Interviewer: The target is the Flp pilus assembly protein TadD from Parvularcula, possibly just one domain of it: MRLPFLVAAVLSPLVGSASADQSDPALGPLFEALAAPEGNAASVQSQIEDIWYRAPETGVGILFGRAIGAMNDGDTDLALVLIGHVNGLAPSFAEAWVLKGHALSRLGDNGAAALAYDQALSLEPRHYVAIARLGDLAVEAGDKRAGLDRYHDALLLNPHLDAVRERADRLRDETRAQEI

The starting binder is a nanobody, numbered sequentially rather than by an antibody scheme: QVQLVESGGGSVQAGGSLRLSCAASGYDVTTYLDGWFRQAPGKEREGVAALNSSGGIIYYADSVKGRFTVSLDNAKNTVYLQMNSLKPEDTALYYCAAGDPQHALYFLILLFDYWGQGTQVTVSA

A model of the two together, with the target as the first chain:
């Protein structure tokens, strides 16, 4: 009986702990499955998002959880302070940059929100939520073509984003009606 | 196409219970992010409870933990909010909401694309 309780704490698998955040190699096969026309999209999305939300270490995870709590409580200013600490401690944690984009957008600072989403995409180019949000921000700024391009990119990664498709279709119809 | 219709609101004395229902059409409640929000007079709309696209519970506001329960009924395509031990502070307009399928540890208003019209809950002291 060597390490019977380490089985509960460590082992393992086959390898040590899974990688945290967007660098986890399990994401590749999950995105392949997500793009398939059939299959269990909800389960695949849940697994991708579980990986995205894993902070790279425990202390960062606690601060990130508190920032999420502040956002959910409507205290966006407190959330931004906490997110700033997370970004400082773990600048490669893409999901914290996404949360910053959400917070800044909620405050109406769309320019800063776009920069935060861009930082997230430099770390996780497959972040279909951030891509779709950049599309929304582009449309709000009057750039319908950039918005459509962003929505299309998000839908290539995740074809199950029905609300994004709906926004894209409406925007495309508005553009076509104005041409002739 | 997606429509959300809340019901079950009303007036109740403190300590009472209400059950809110959100009848959904145009989507399957087990494949979308489903949530309950509320807005008290003079306050921002805040998150109350949410289910992820797999039907797992992802969020309860601290102010409602242990008193409110979110659930769903596949057969009726309906999301419920059971509210027990109601307090005057729970007085608000309650909205149900749905968003594109995703699992989120954070329950944010901008992740929800579809909203009901709201149902009023009034809790008197």
């Amino acid at each position: 009986m060597r390490l019977p309780f380490l089985v509960a704490a460590v082992l393992s698998p086959l390898v040590g702990s899974a990688s945290a955040d967007q660098s986890d190699p399990a994401l590749g096969p999950l995105f392949e499955a997500l793009a398939a026309p059939e299959g269990n999209a909800a389960s695949v999305q849940s697994q991708i998002e579980d990986i995205w939300y894993r902070a790279p270490e425990t202390g960062v995870g606690i601060l990130f959880g508190r920032a999420i709590g502040a956002m959910n409580d409507g205290d966006t200013d407190l959330a931004l302070v906490l997110i700033g600490h997370v970004n400082g401690l773990a600048p490669s944690f893409a999901e914290a940059w996404v949360l910053k984009g959400h917070a800044l957008s909620r405050l109406g600072d769309n320019g800063a929100a776009a920069l935060a989403y861009d930082q997230a995409l430099s770390l996780e180019p497959r972040h279909y939520v951030a891509i779709a949000r950049l599309g929304d921000l582009a449309v709000e700024a009057g750039d319908k073509r950039a918005g459509l391009d962003r929505y299309h990119d998000a839908l290539l990664l995740n074809p199950h984003l029905d609300a994004v498709r709906e926004r894209a279709d409406r925007l495309r119809d508005e553009t076509r009606a104005q041409e002739i | 196409q997606v429509q959300l219709v809340e019901s079950g609101g009303g007036s109740v004395q403190a300590g009472g219970s209400l059950r809110l229902s959100c009848a959904a059409s145009g989507y399957d409640v087990t494949t979308y992010l489903d949530g309950w929000f509320r807005q008290a007079p003079g306050k921002e709309r805040e998150g109350v409870a949410a289910l992820n696209s797999s039907g797992g519970i992802i969020y309860y506001a601290d102010s409602v933990k242990g008193r409110f329960t979110v659930s769903l009924d596949n057969a009726k395509n309906t999301v419920y909010l059971q509210m027990n031990s109601l307090k005057p502070e729970d007085t608000a307009l309650y909205y149900c909401a749905a968003g594109d399928p995703q699992h989120a540890l954070y329950f944010l208003i901008l992740l929800f694309d579809y909203w009901g019209q709201g149902t009023q809950v009034t809790v008197s002291a």

Where does it sit?

Designer: Mostly on helices, with its CDR3 loop reaching across target Y53, I68, N72, H102 and A163. All structures are computed, and every effect comes from a model's assessment of the interface, with nothing measured. Each mutant is compared with the parent, the best design so far.

Interviewer: Binder G55, in CDR2, has no stable contact. What does G55R do?

Designer: It ranks better and becomes the parent. The pose shifts, and the arginine forms salt bridges with target E49 and D50 and a hydrogen bond to the S46 backbone. Its long, positive side chain probably suits this acidic patch.

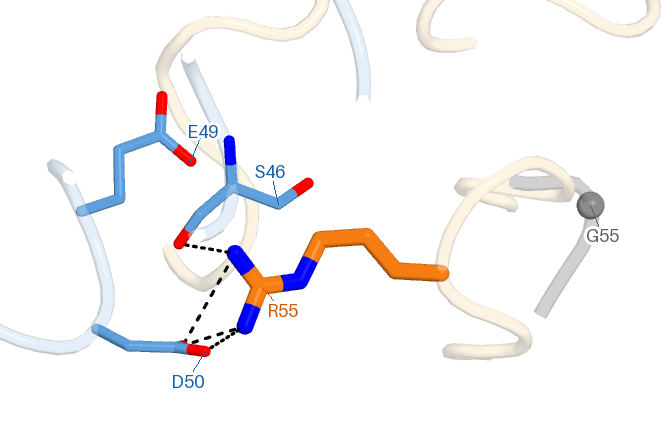
G55R beside target S46, E49 and D50, with the old binder laid onto the new pose, the old residue gray, the new one orange and target residues blue. Dashes in these pictures mark polar contacts in a single prediction; the text counts only contacts that most of the models share.

Interviewer: In CDR3, D100 rests on target L161, near the like-charged D162. What about D100M?

Designer: Binding is predicted to weaken. Methionine only grazes target Q45 and H160, and binder Y32 loses its hydrogen bond to target D162. Lost contacts may outweigh any relief from repulsion.

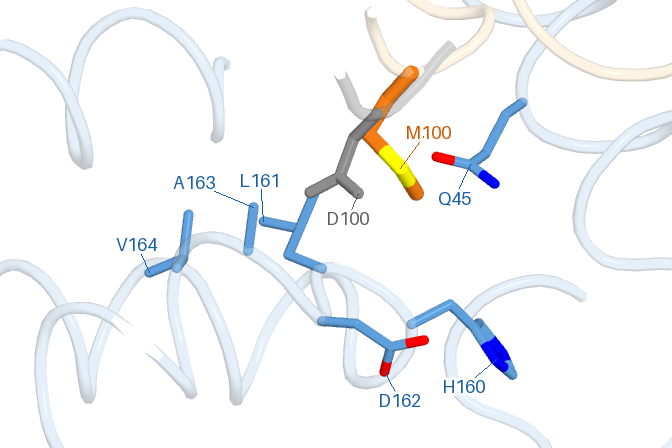
D100M with target Q45, H160 and L161 through V164.

Interviewer: Y114, also in CDR3, lies against target A163 and E166 and hydrogen-bonds to the latter. And Y114N?

Designer: That ranks far worse, and the model cannot place the binder reliably. Asparagine is plausibly too short to do the tyrosine's work.

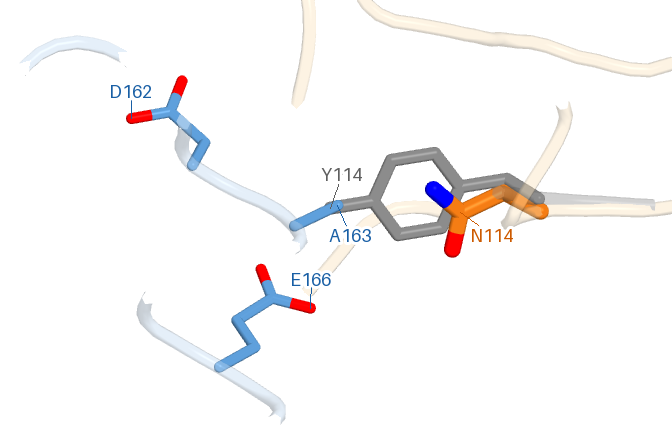
Y114N laid onto the parent's pose, with target D162, A163 and E166.

Interviewer: CDR3's Y106 touches target Y53, I68, L99 and H102 and hydrogen-bonds to E95. What happens with Y106G?

Designer: Predicted binding weakens sharply. Glycine merely brushes target N72, and binder Y59 and L105 lose their hydrogen bonds to that residue. Removing the ring likely leaves a largely hydrophobic surface uncovered.

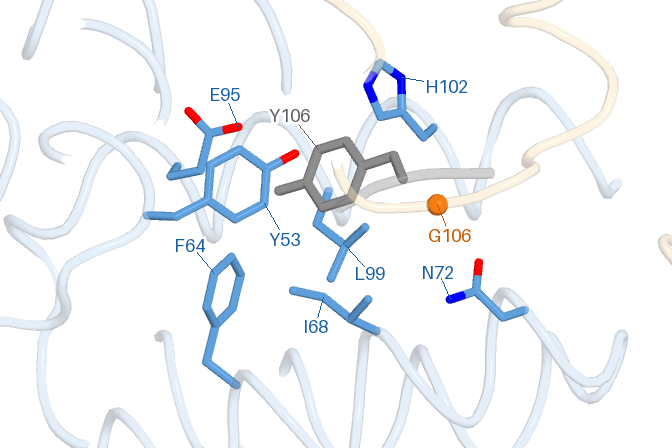
Y106G with target Y53, F64, I68, N72, E95, L99 and H102.

Interviewer: Take R55K with L110R. R55 holds target S46, E49 and D50, while L110, in CDR3, leans on target H102 and R133.

Designer: The mutant ranks far worse, with no dependable pose. A positive charge near target R133 could be repelled, but the lysine may also contribute.

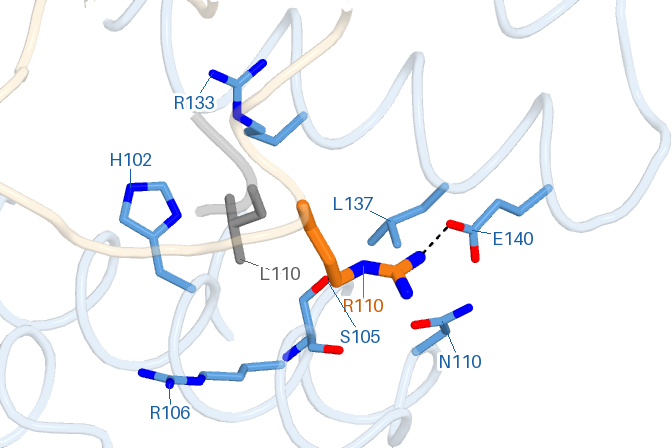
L110R amid target residues including H102, R106 and R133.

Interviewer: Starting from that same leucine on target H102 and R133, what about L110E?

Designer: It is predicted to strengthen binding and is carried forward. Glutamate keeps the H102 contact and forms a salt bridge with target R106, so a negative charge seems to suit this basic patch. The pose shifts too: framework E44 gains hydrogen bonds to target T76, while binder R55 loses its bridge to E49.

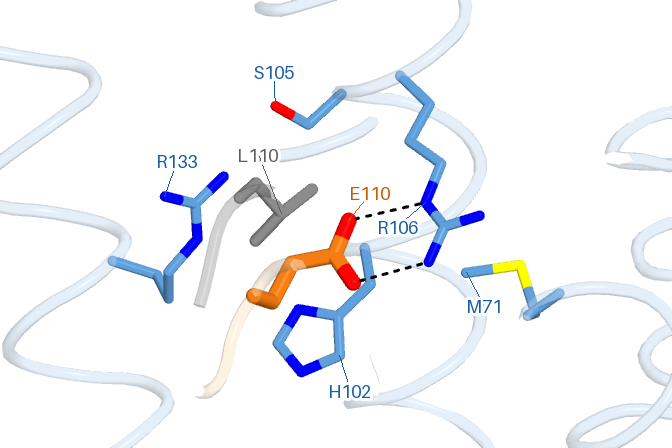
L110E with target M71, H102, S105, R106 and R133.

Interviewer: R55 now hydrogen-bonds to target S46, and CDR3's D113 touches target A163 and pairs with R167. How do R55A and D113T fare together?

Designer: They rank far worse. Alanine makes no lasting contact, while threonine still touches A163 and R167 but trades the salt bridge for a hydrogen bond. Either loss could be responsible.

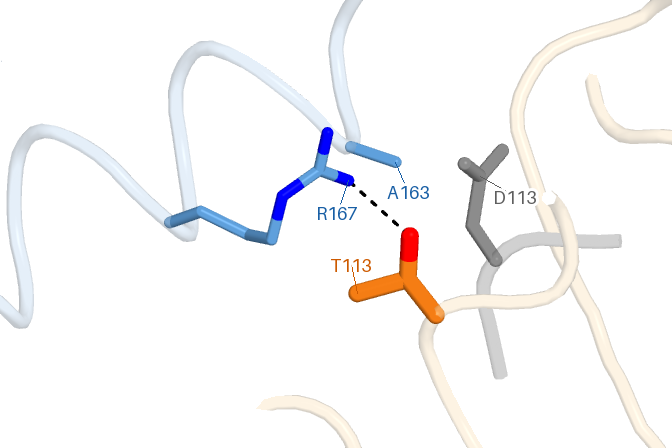
D113T with target A163 and R167.

Interviewer: Y114 still touches and hydrogen-bonds to target E166. What does Y114H give?

Designer: A large drop in predicted binding. Histidine retains the hydrogen bond, but framework contacts with target N72, D73 and T76 are lost. That bond alone appears insufficient, and the size of the ring may matter.

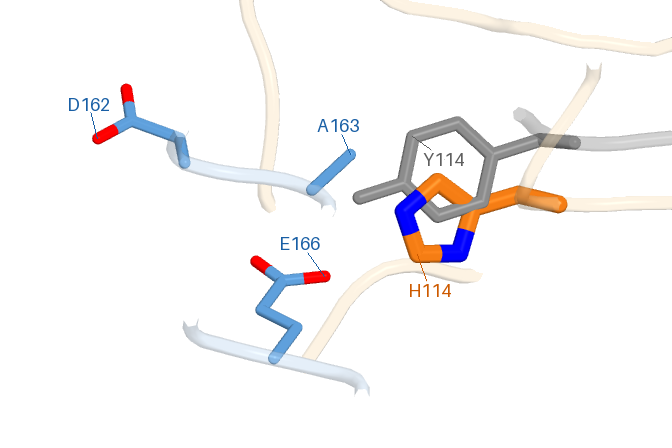
Y114H with target D162, A163 and E166.

Interviewer: How about Y59E with Y114F? Y59, in CDR2, skims target N72, and Y114 has its hold on target E166.

Designer: This pair ranks far worse. Glutamate finds no regular partner, and phenylalanine sits against A163 and E166 without the hydrogen bond. The missing hydroxyl is a plausible cause, though its effect cannot be separated from Y59E.

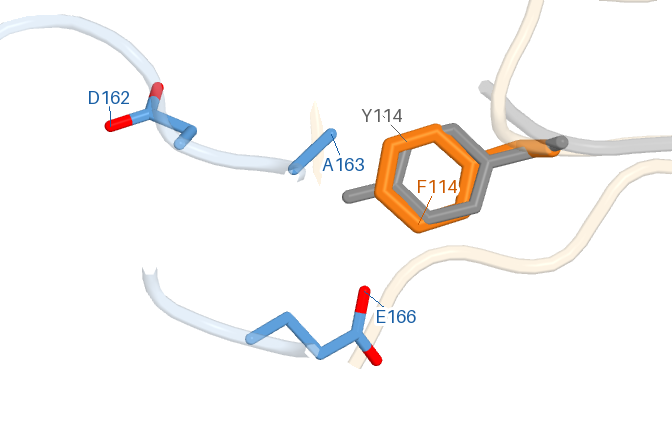
Y114F with target D162, A163 and E166.

Interviewer: And Y114N on the current parent, replacing that same tyrosine at target E166?

Designer: Again it ranks far worse and yields no trustworthy pose. The contacts gained with L110E apparently cannot compensate.

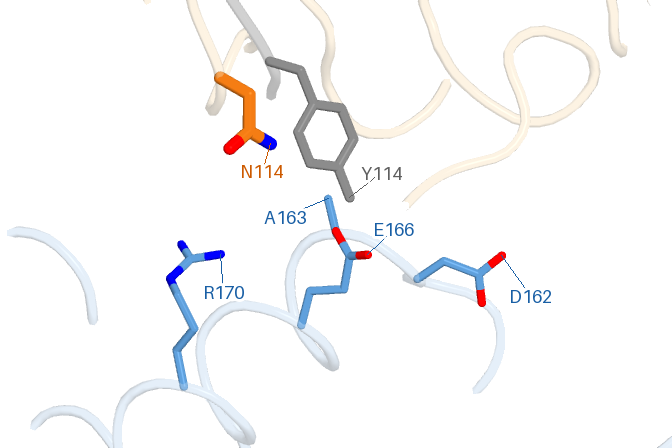
Y114N with target D162, A163, E166 and R170.

Interviewer: Within CDR3, A104 has no consistent contact and F107 hardly reaches target N72. What do A104P and F107M do?

Designer: Together they rank better, giving a new parent. Proline nestles against target E49 and Y53. Methionine contacts N72, and the backbones of binder M107 and L108 both hydrogen-bond to it. Proline may steady the loop and methionine may fit more easily, but neither can take sole credit.

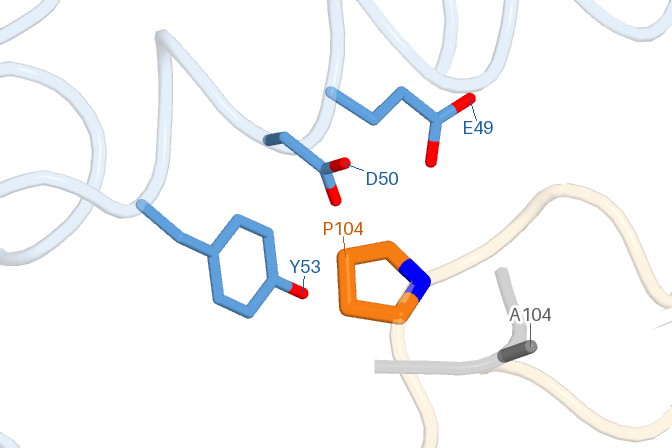
A104P with target E49, D50 and Y53.

Interviewer: Consider Y106K with L108W. Y106 covers target Y53 and I68, and L108 touches target M71 and L99 alongside its backbone bond to N72.

Designer: Binding is predicted to be much weaker. Lysine keeps only Y53. Tryptophan spreads over Y53, I68, L99 and H102, without the M71 contact or the N72 bond. A charge may be unwelcome on this surface, or the larger ring may displace the loop.

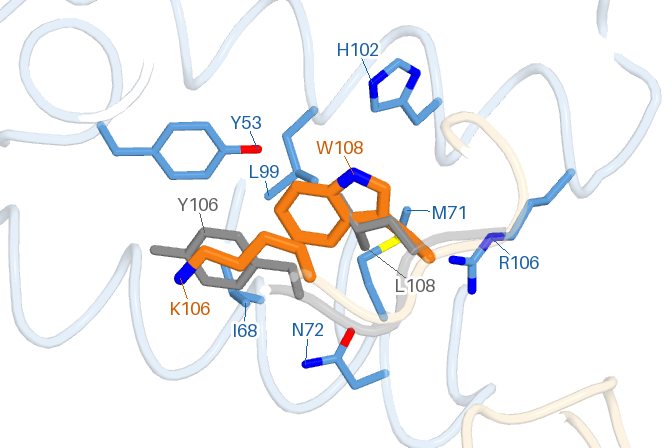
L108W and Y106K with target Y53, I68, M71, N72, L99, H102 and R106.

Interviewer: What about L108E with Y114M? The leucine sits at target M71, N72 and L99, the tyrosine at target A163 and E166.

Designer: The mutant ranks far worse, and its placement is uncertain. It puts a charge where hydrophobic contacts were and removes the tyrosine, and either might suffice.

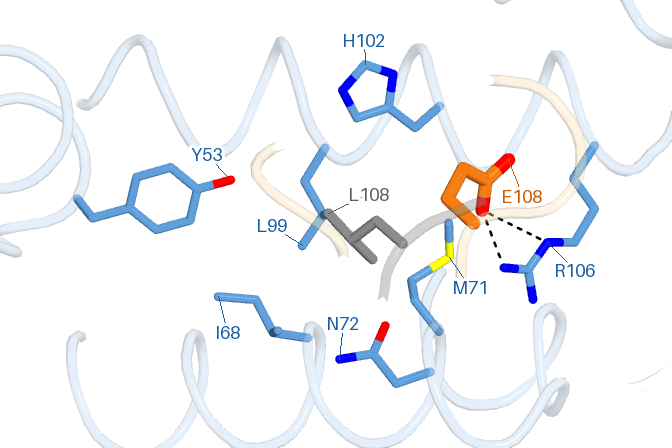
L108E among target residues including M71, N72 and L99.

Interviewer: R55 bonds to target S46 and pairs with D50, and CDR3's Q102 lies along target A42 and Q45. What follows from R55Q and Q102V?

Designer: Predicted binding falls steeply, and the pose moves. The new glutamine touches S46 and hydrogen-bonds to target E49 but cannot form a salt bridge, while valine makes only glancing contacts. Lost charge and lost reach are both candidates.

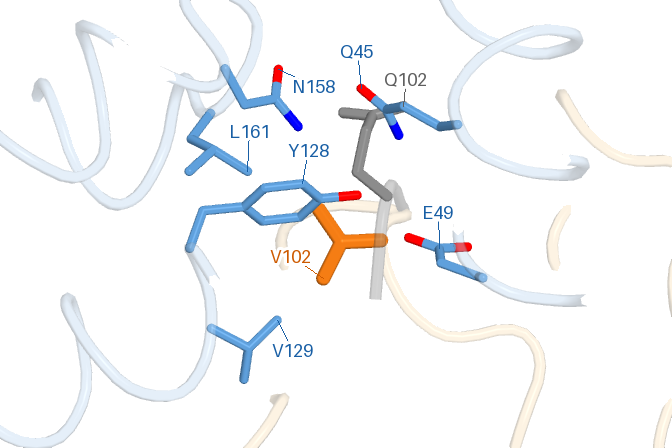
Q102V near target residues including Q45, E49 and L161, with the old binder laid onto the new pose.

Interviewer: P104 rests against target E49 and Y53. How does P104L compare?

Designer: It ranks worse. Leucine touches E49 and D50 but leaves Y53, and binder R55 loses its salt bridge to D50. Perhaps the bulkier side chain crowds that pairing, or the loop misses proline's rigidity.

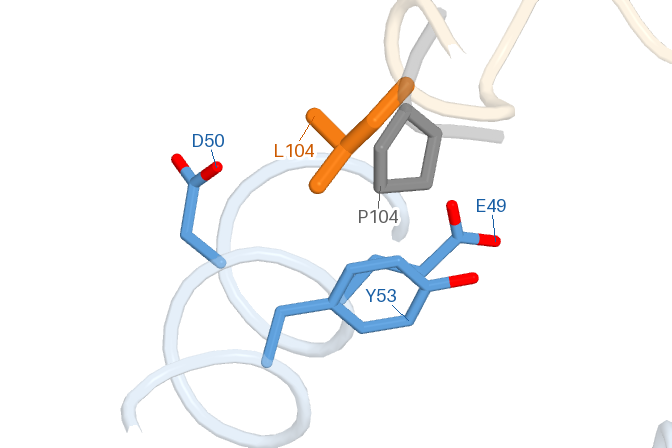
P104L with target E49, D50 and Y53.

Interviewer: S54, in CDR2, has no persistent contact. And S54R?

Designer: The ranking is essentially unchanged, so the parent stays. Arginine just brushes target A42, apparently finding no acidic partner. Meanwhile, binder L105 replaces Y106 against target Y53 and I68.

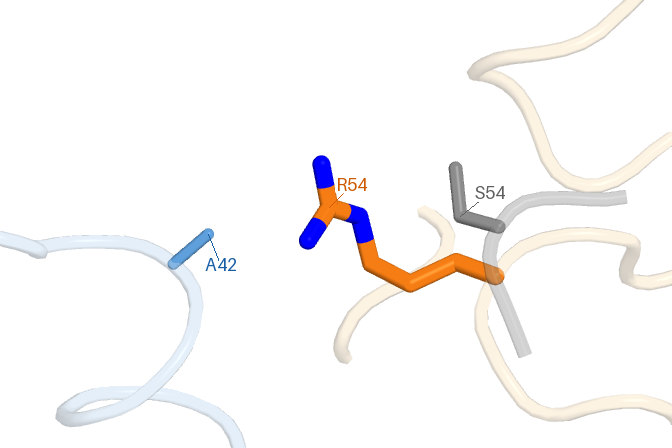
S54R with target A42.

Interviewer: M107 touches target N72 and bonds to it through its backbone, while D113 meets target A163 and pairs with R167. What about M107Y with D113Y?

Designer: They are predicted to weaken binding greatly. The pose shifts, though Y107 retains the N72 contacts. Y113 lies against A163 and R167 and hydrogen-bonds to target D136. Losing the salt bridge may be the cost, but bulk at either position could also matter.

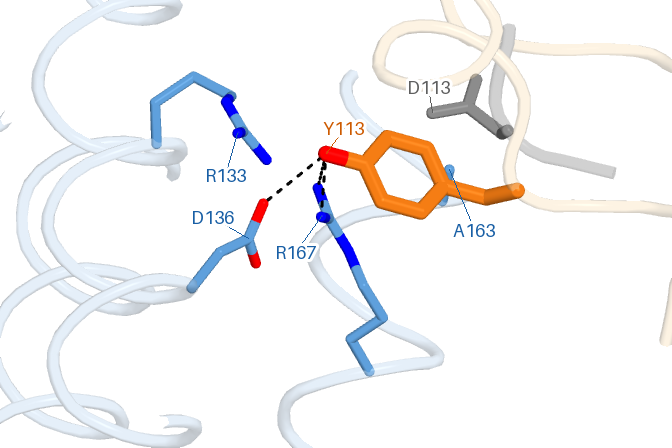
D113Y with target R133, D136, A163 and R167.

Interviewer: Which design comes out best overall?

Designer: The one carrying G55R, A104P, F107M and L110E. It ranks far better than the start and has a confidently predicted interface, although real binding remains unknown.

Its sequence is: QVQLVESGGGSVQAGGSLRLSCAASGYDVTTYLDGWFRQAPGKEREGVAALNSSRGIIYYADSVKGRFTVSLDNAKNTVYLQMNSLKPEDTALYYCAAGDPQHPLYMLIELFDYWGQGTQVTVSA

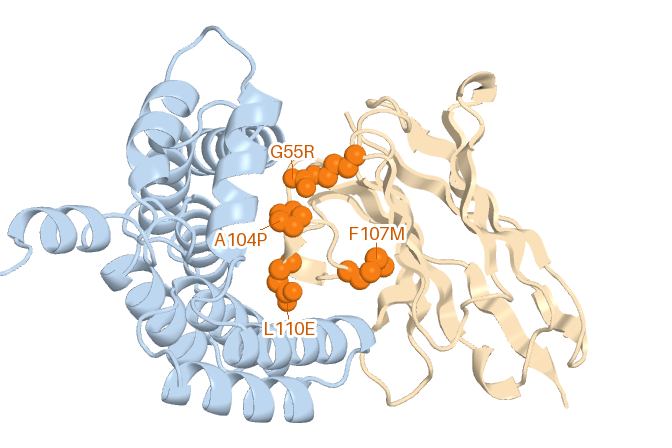
The final complex, with the target pale blue, the binder pale orange and the side chains that differ from the start as orange spheres.

Interviewer: So what does this target want from a binder?

Designer: The predictions favor charges matched to each patch: arginine at binder position 55 for the acidic surface around target D50, and glutamate at 110 for target R106. Aspartate at 113, facing target R167, also looks worth keeping, though it changes only alongside other mutations.

They favor tyrosine at 106 over target Y53 and I68 and, more tentatively, leucine at 108 against target M71 and L99. Proline at 104 with methionine at 107 suits the loop, whose backbone bonds to target N72. At 114, every mutant lacking the tyrosine that meets target E166 ranks far worse.

They argue against stripping away either tyrosine, putting methionine at 100 or replacing the proline at 104 with leucine. With less certainty, they also disfavor charges on the hydrophobic surface and a positive side chain at 110.